Nanobody designs against the acyl carrier protein of Malacoplasma iowae

The target is the acyl carrier protein of Malacoplasma iowae, one of a family of small proteins that carry growing acyl chains between enzymes.

Target sequence: MNIKNDVIKIIKNELNIDLNEKKMGINFKEFGVDSLEIMELIIKIESEFDLSFPDDELLKLKTVNDLIGLIEQIKK

The site includes the target's helical residues S35, L36, M39, E40, I43, E46, S47, D55, L58 and L59, and a loop running from D50 to F53. It mixes hydrophobic side chains with acidic and other polar groups. The binder is a nanobody of 114 residues, numbered sequentially along the chain rather than by an antibody scheme.

Starting sequence: QVQLVETGGGLVQPGGSLRLSCTASGFTISSRWGTWYRQAPGKQRELVAVILPDGRVINYTDSVRGRFTISRDNTKNMVYLQMNSLKPEDTAVYYCNVQNVNSWGQGTQVTVSS

Computed backbone of the complex, before any changes:
């Protein structure tokens, strides 16, 4: 299981966005993803990874790297 | 035993209003975000609105902004969708769900017809 690769695939499928290393650290708002689109992504990730994000961590997410790090933290 | 039941749909004229209710049973929703989705004939299910456990609304899909209001009553274990200024394009089956529930109710049909 490679969490990073799985997240990249989910984002491509759900948002039709191709990620590269440069985009992994850019704020979601800067490449046109609004808060409802982020929530759709979060819902899919909770289902795919069988996890539950805490509200306070979810509100702090700004980048794809943030999301990957939080998944890794929950799954450890 | 975990169930979500949507009610409040119906046939309404353009410009009308409906209030949908989502009743959860078999679990408590107070720590979970609530959602409303809709699915029009021949289309994919789309997310309409999301509400956090404390009642803050994250956002609405653009086509309903200013017309729909998501709300919740944690003491009654319910999520609501107030739909005002209804348009024919709002015609769909409406489904609620909540965070980390992997089952769906049957939905409630909303039909807006002139």
């Amino acid at each position: 299981m490679n969490i990073k690769n799985d997240v990249i695939k989910i984002i491509k499928n759900e948002l039709n966005i191709d990620l590269n290393e440069k985009k992994m650290g850019i704020n979601f708002k800067e490449f046109g993803v609004d808060s409802l689109e982020i929530m759709e992504l979060i819902i899919k990730i909770e289902s795919e990874f069988d996890l539950s994000f805490p509200d306070d961590e979810l509100l702090k997410l700004k980048t794809v790297n943030d999301l990957i790090g939080l998944i890794e933290q929950i799954k450890k | 035993q975990v169930q979500l039941v949507e009610t409040g749909g119906g046939l309404v004229q353009p410009g009308g209003s409906l209030r949908l209710s989502c009743t959860a049973s078999g679990f408590t929703i107070s720590s979970r975000w609530g959602t409303w989705y809709r699915q029009a004939p021949g289309k994919q299910r789309e997310l309409v609105a999301v509400i956090l456990p404390d009642g803050r609304v994250i956002n609405y899909t653009d086509s309903v902004r200013g017309r729909f209001t998501i709300s919740r009553d944690n003491t009654k274990n319910m999520v609501y969708l107030q739909m005002n200024s209804l348009k024919p394009e709002d015609t769909a089956v409406y489904y609620c769900n909540v965070q980390n529930v992997n089952s769906w109710g049957q939905g409630t049909q909303v039909t807006v017809s002139s």

All structures and changes in binding described here are predictions, not measurements. Each design makes one edit to the running best, initially the starting nanobody, and is compared with it.

The first edit is W33Y, in CDR1, where the tryptophan lies against the target's M39, I42, I43, E46 and L58. The design ranks far better and becomes the running best. Tyrosine gives up I42 but keeps the other contacts and adds a hydrogen bond to E46, while the binder's N100 gains one to the backbone of target L51. The likely advantage is that tyrosine suits both kinds of surface here, with a ring for the hydrophobic residues and a hydroxyl for the carboxylate.

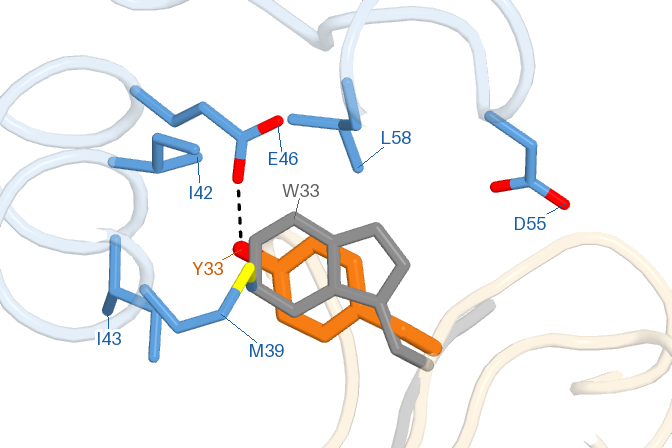
W33Y beside target M39, I42, I43, E46, D55 and L58, with the old side chain in gray, the new one in orange and target residues in blue. These views use one predicted model apiece and draw its polar contacts as dashes; the text follows the consensus of the predictions, so the two can differ.

L52V shortens a CDR2 leucine that rests on the target's L59. This design ranks worse, and the leucine stays. Valine makes no lasting contact with the target, probably because it is a carbon too short to span the gap.

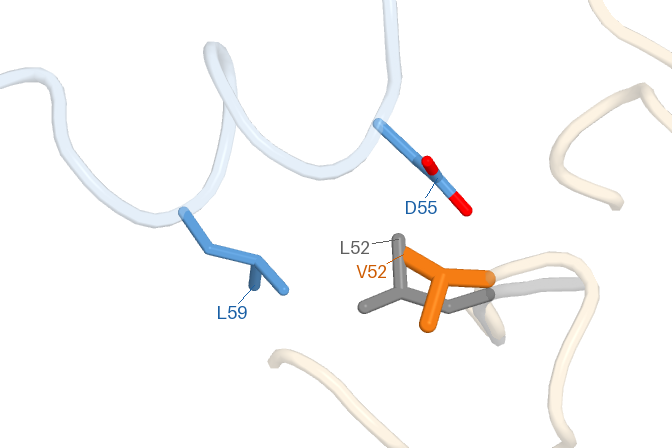
L52V with target D55 and L59.

Y33F removes the hydroxyl from the binder's tyrosine, which touches target M39, I43 and L58 and hydrogen bonds to E46. By the score, the result is far inferior. The complex can no longer be modelled with confidence, so there are no new contacts to interpret. Since the two residues differ only by the hydroxyl, that group appears essential to the tyrosine's advantage, presumably through its bond to E46.

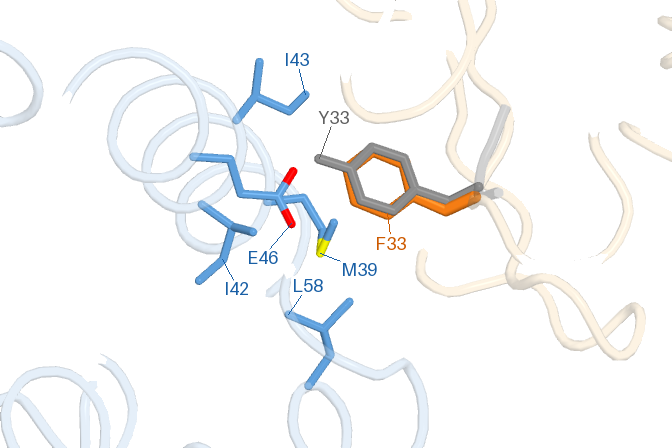
Y33F among target M39, I42, I43, E46 and L58.

In CDR2, N59L replaces an asparagine that hydrogen bonds to the target's S35 and leans on L36. The design ranks better, and the edit is carried forward with W33Y. The new leucine contacts target S35, L36 and M39. Nearby, the binder's framework residue L47 gains contacts with M39 and I43, while its I58 loses those with S35 and M39. Covering this largely hydrophobic stretch of helix seems to be worth more than the hydrogen bond given up.

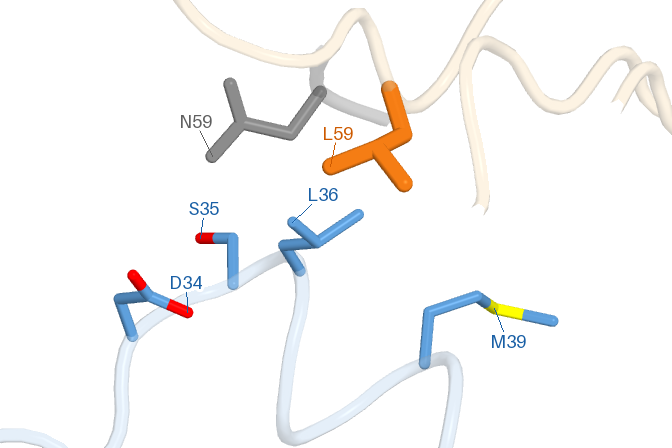
N59L next to target D34, S35, L36 and M39.

D54N neutralizes a CDR2 aspartate that has no consistent contact with the target. The ranking is essentially unchanged, and the edit is not kept. Asparagine does not engage the target either, so the charge here appears to matter little in this design.

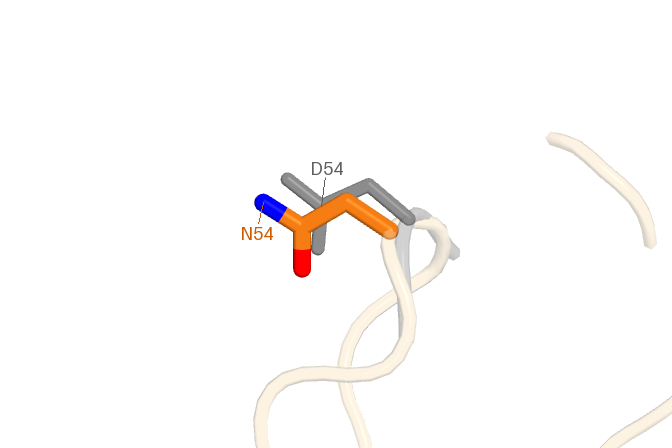
D54N, with no target residue near enough to be drawn.

Q99V is in CDR3, where the glutamine lies against target E46 and S52 and hydrogen bonds to both E46 and the backbone of F53. The design ranks far worse. The prediction gives no reliable placement for the nanobody. Valine is short and has no side-chain donor or acceptor, so the loss of the glutamine's polar links is a plausible cause.

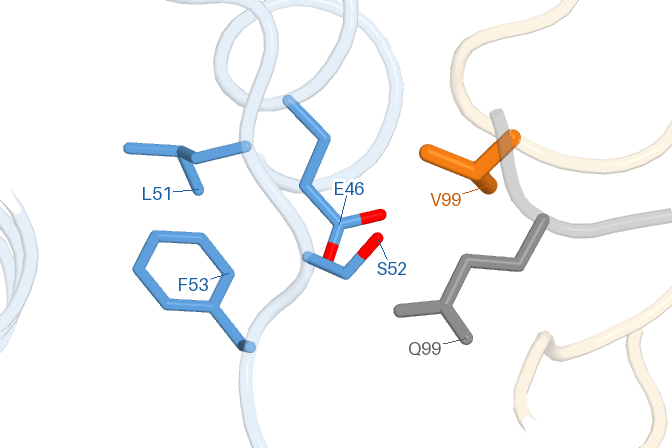
Q99V with target E46, L51, S52 and F53.

P53S changes a CDR2 proline that sits against the target's D55. This design is superior by the score and takes over as the running best, now W33Y/P53S/N59L. Serine hydrogen bonds to D55 through both its side chain and its backbone. Proline has neither a hydroxyl nor a backbone NH to offer a carboxylate, which probably explains the gain. The binder's D54 now lies near the similarly charged D55, but the design improves despite this.

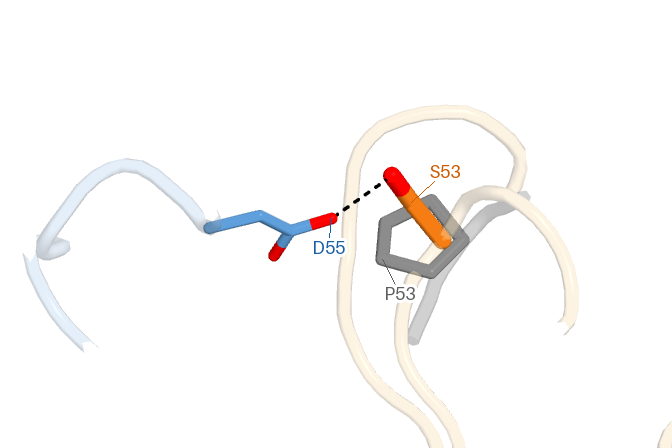
P53S beside target D55.

L52Q puts an amide in place of the binder's leucine, which in the running best touches target D55 as well as L59. It ranks far worse. Glutamine forms a hydrogen bond to the backbone of D55 but loses the contact with target L59. Elsewhere, the binder's L59 moves off target S35 and its Q99 off target S52. A new hydrogen bond apparently cannot make up for the hydrophobic contact at this position.

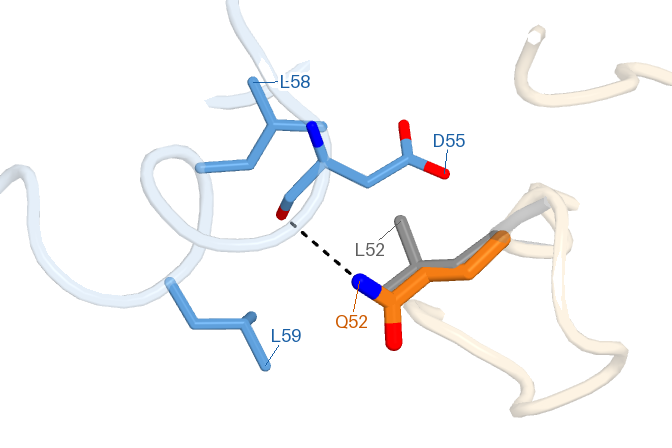
L52Q with target D55, L58 and L59.

L52K exchanges the same leucine, lying against target D55 and L59, for a positively charged residue. The design is far inferior by the score. Lysine stays against D55 without forming a salt bridge, and it no longer touches target L59. The likely cost is that lost hydrophobic contact, with no charge pairing to offset it.

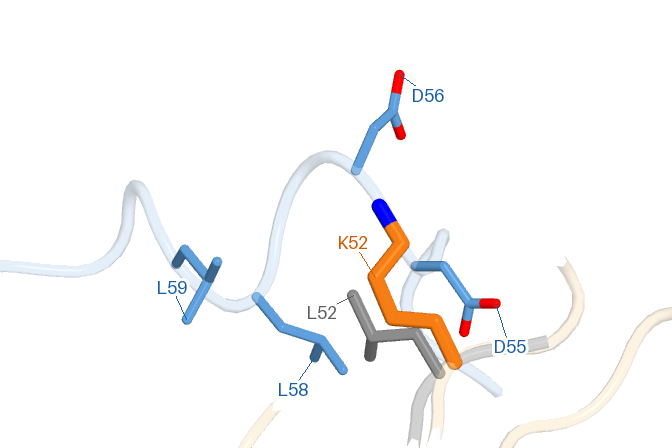
L52K near target D55, D56, L58 and L59.

With Q99P, proline replaces the CDR3 glutamine that bonds to target E46 and the F53 backbone. The ranking is far worse. Proline only grazes E46 and S52, and the binder's neighboring N100 loses its hydrogen bond to target S52. Like valine, proline cannot reproduce the amide's bonds, and its rigid backbone may also disturb the loop.

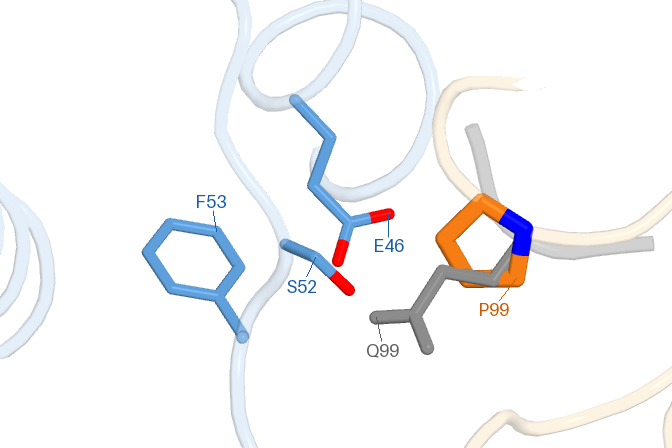
Q99P with target E46, S52 and F53.

N100G removes the next side chain in CDR3, an asparagine that hydrogen bonds to target S52 and the backbone of L51. The design ranks about level with the running best, which is retained. Glycine makes only marginal contact with S52. The asparagine's bonds therefore seem to add little, perhaps because water can satisfy the same groups about as well.

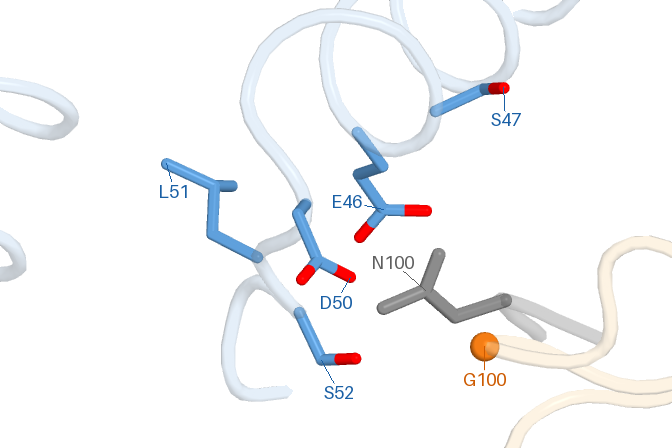
N100G alongside target E46, S47, D50, L51 and S52.

Y33H tries a smaller, more polar ring in place of the binder's tyrosine, which spans target M39, I43, E46 and L58. This design ranks far worse. Histidine keeps a hydrogen bond to E46 and the contact with M39, but misses I43 and L58, and the binder's N100 loses its bond to target S52. Taken with Y33F, this suggests that the position needs both the hydrogen bond and broad hydrophobic coverage.

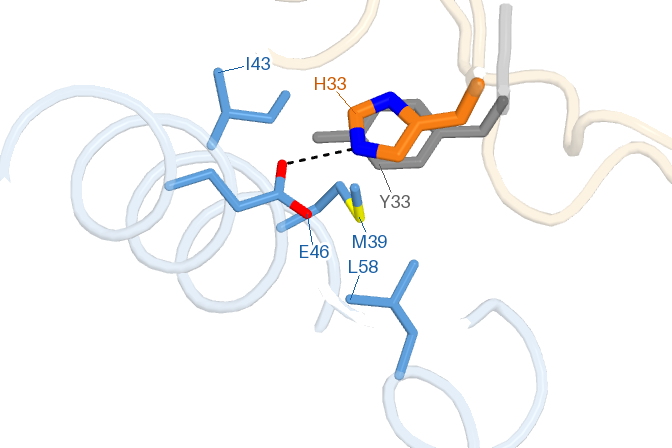
Y33H among target M39, I43, E46 and L58.

L52N substitutes a polar residue of similar size for the CDR2 leucine that contacts target D55 and L59. By the score it is far inferior. Asparagine hydrogen bonds to D55 and leaves target L59, which the binder's V57 now touches instead. Among other shifts, the binder's L47 loses target M39 and its D62 comes close to the target's acidic D34. As with glutamine, a polar link to D55 seems a poor exchange for the leucine's fit.

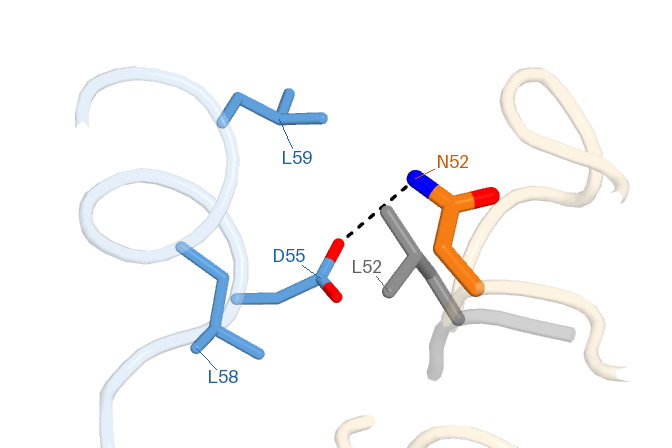
L52N with target D55, L58 and L59.

N100A trims the CDR3 asparagine, with its bonds to target S52 and the L51 backbone, to a methyl group. The score shows no real difference, and the asparagine is kept. Alanine just brushes S52. This agrees with the glycine result: hydrogen bonds can be present in a model and still contribute little to predicted binding.

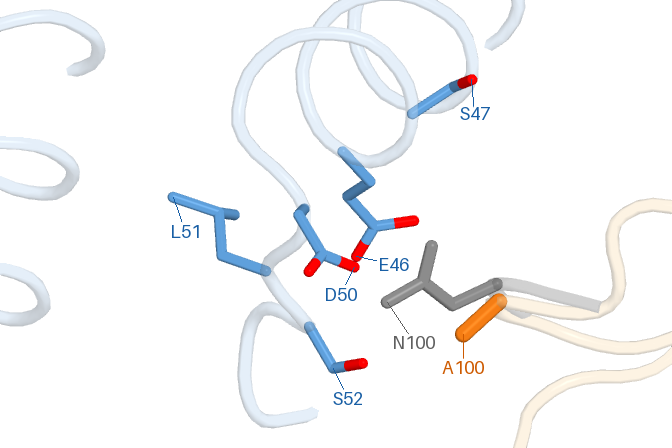
N100A alongside target E46, S47, D50, L51 and S52.

R56M replaces a CDR2 arginine that has only a glancing contact with the target's L59. The design ranks about the same and is not carried forward. Methionine makes equally little contact, so the position is probably too peripheral for a hydrophobic side chain to help.

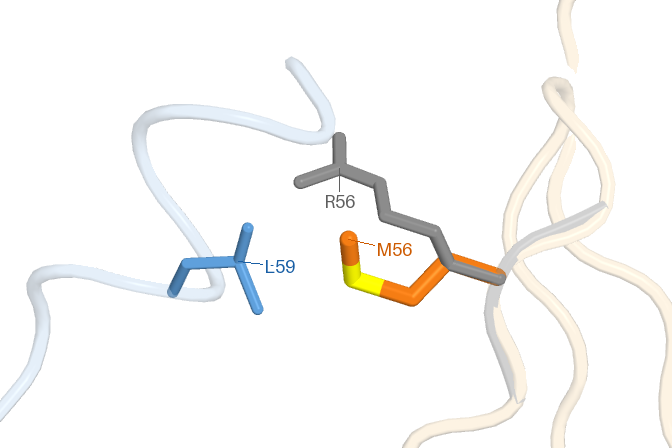
R56M near target L59.

Q99R brings a longer, positive side chain to the binder position where glutamine links target E46 with the F53 backbone. It ranks far worse. Arginine forms no salt bridge with E46 and hardly reaches target S52. The binder's N100 also loses its bond to S52, and its L59 loses target M39. Arginine has hydrogen bond donors to spare, so what all three replacements lack is probably the glutamine's particular length and geometry.

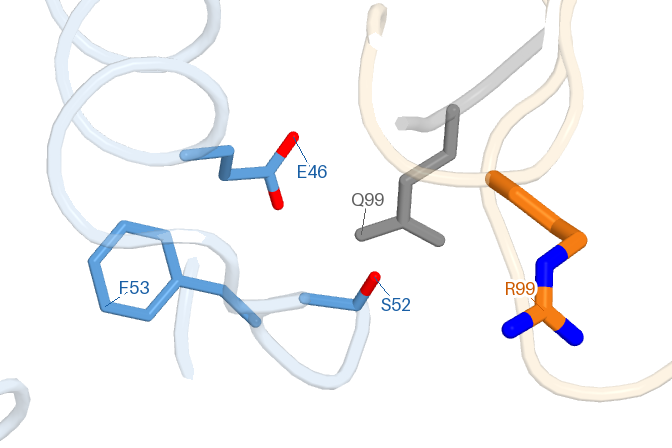
Q99R with target E46, S52 and F53.

Y33G deletes the CDR1 side chain that covers target M39, I43 and L58 and bonds to E46. The design is far inferior by the score. No trustworthy model of the complex emerges, as might be expected when both the ring and the hydroxyl are gone.

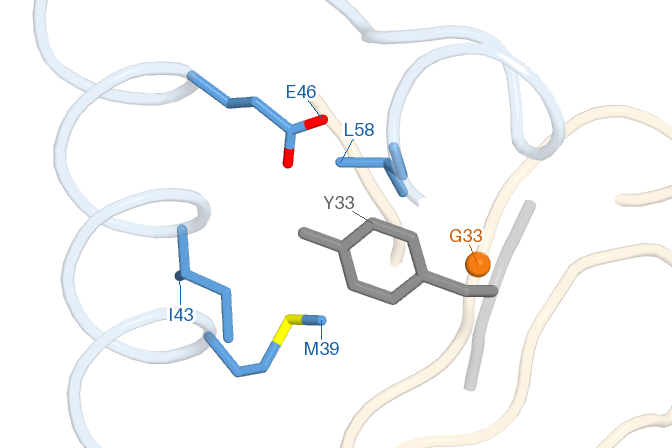
Y33G with target M39, I43, E46 and L58.

L52Y places an aromatic ring where the binder's leucine meets target D55 and L59. This design ranks worse, and the running best stands. Tyrosine keeps both contacts and adds target L58, so the contacts alone do not explain the drop. Its bulk may fit less comfortably, although it does less harm than glutamine, lysine or asparagine.

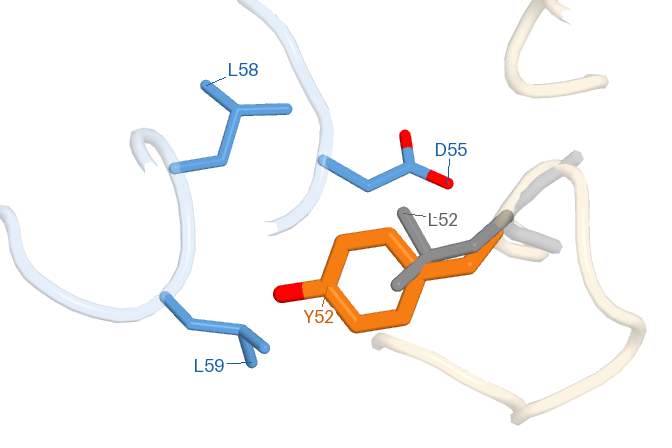
L52Y with target D55, L58 and L59.

The best design overall is W33Y/P53S/N59L. It ranks far better than the starting nanobody, and its interface is predicted with confidence.

Final sequence: QVQLVETGGGLVQPGGSLRLSCTASGFTISSRYGTWYRQAPGKQRELVAVILSDGRVILYTDSVRGRFTISRDNTKNMVYLQMNSLKPEDTAVYYCNVQNVNSWGQGTQVTVSS

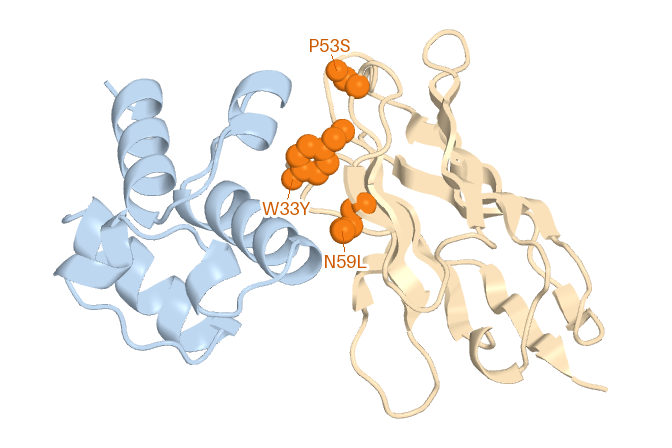
The final complex, with the target in pale blue, the binder in pale orange and the side chains that differ from the start as orange spheres.

Against this target, the predictions favor a binder that covers the hydrophobic helical surface and places well-fitted hydrogen bonds on the acidic residues beside it. Binder positions 33 and 99 appear to anchor the interface around target E46. Position 33 calls for tyrosine, whose ring covers M39, I43 and L58 while its hydroxyl reaches E46. Position 99 calls for glutamine, joining E46 to the backbone of target F53.

In the binder's CDR2, leucine is preferred at 52, against target L59, and at 59, against target L36 and M39. Serine at 53 supplies side-chain and backbone hydrogen bonds to target D55. The binder's L47 and V50 also cover the helix around target M39, though neither is varied here. Binder positions 54, 56 and 100 tolerate the edits tried, with no gain from any of them.

The predictions argue against losing either the hydroxyl or the ring's reach at binder position 33, against valine, proline or arginine at 99, and against polar or charged residues at 52, where shorter and bulkier side chains also fall behind leucine. A nearby acidic residue is not reason enough to add positive charge: neither lysine at 52 nor arginine at 99 finds a salt bridge, and both are predicted to bind far less well.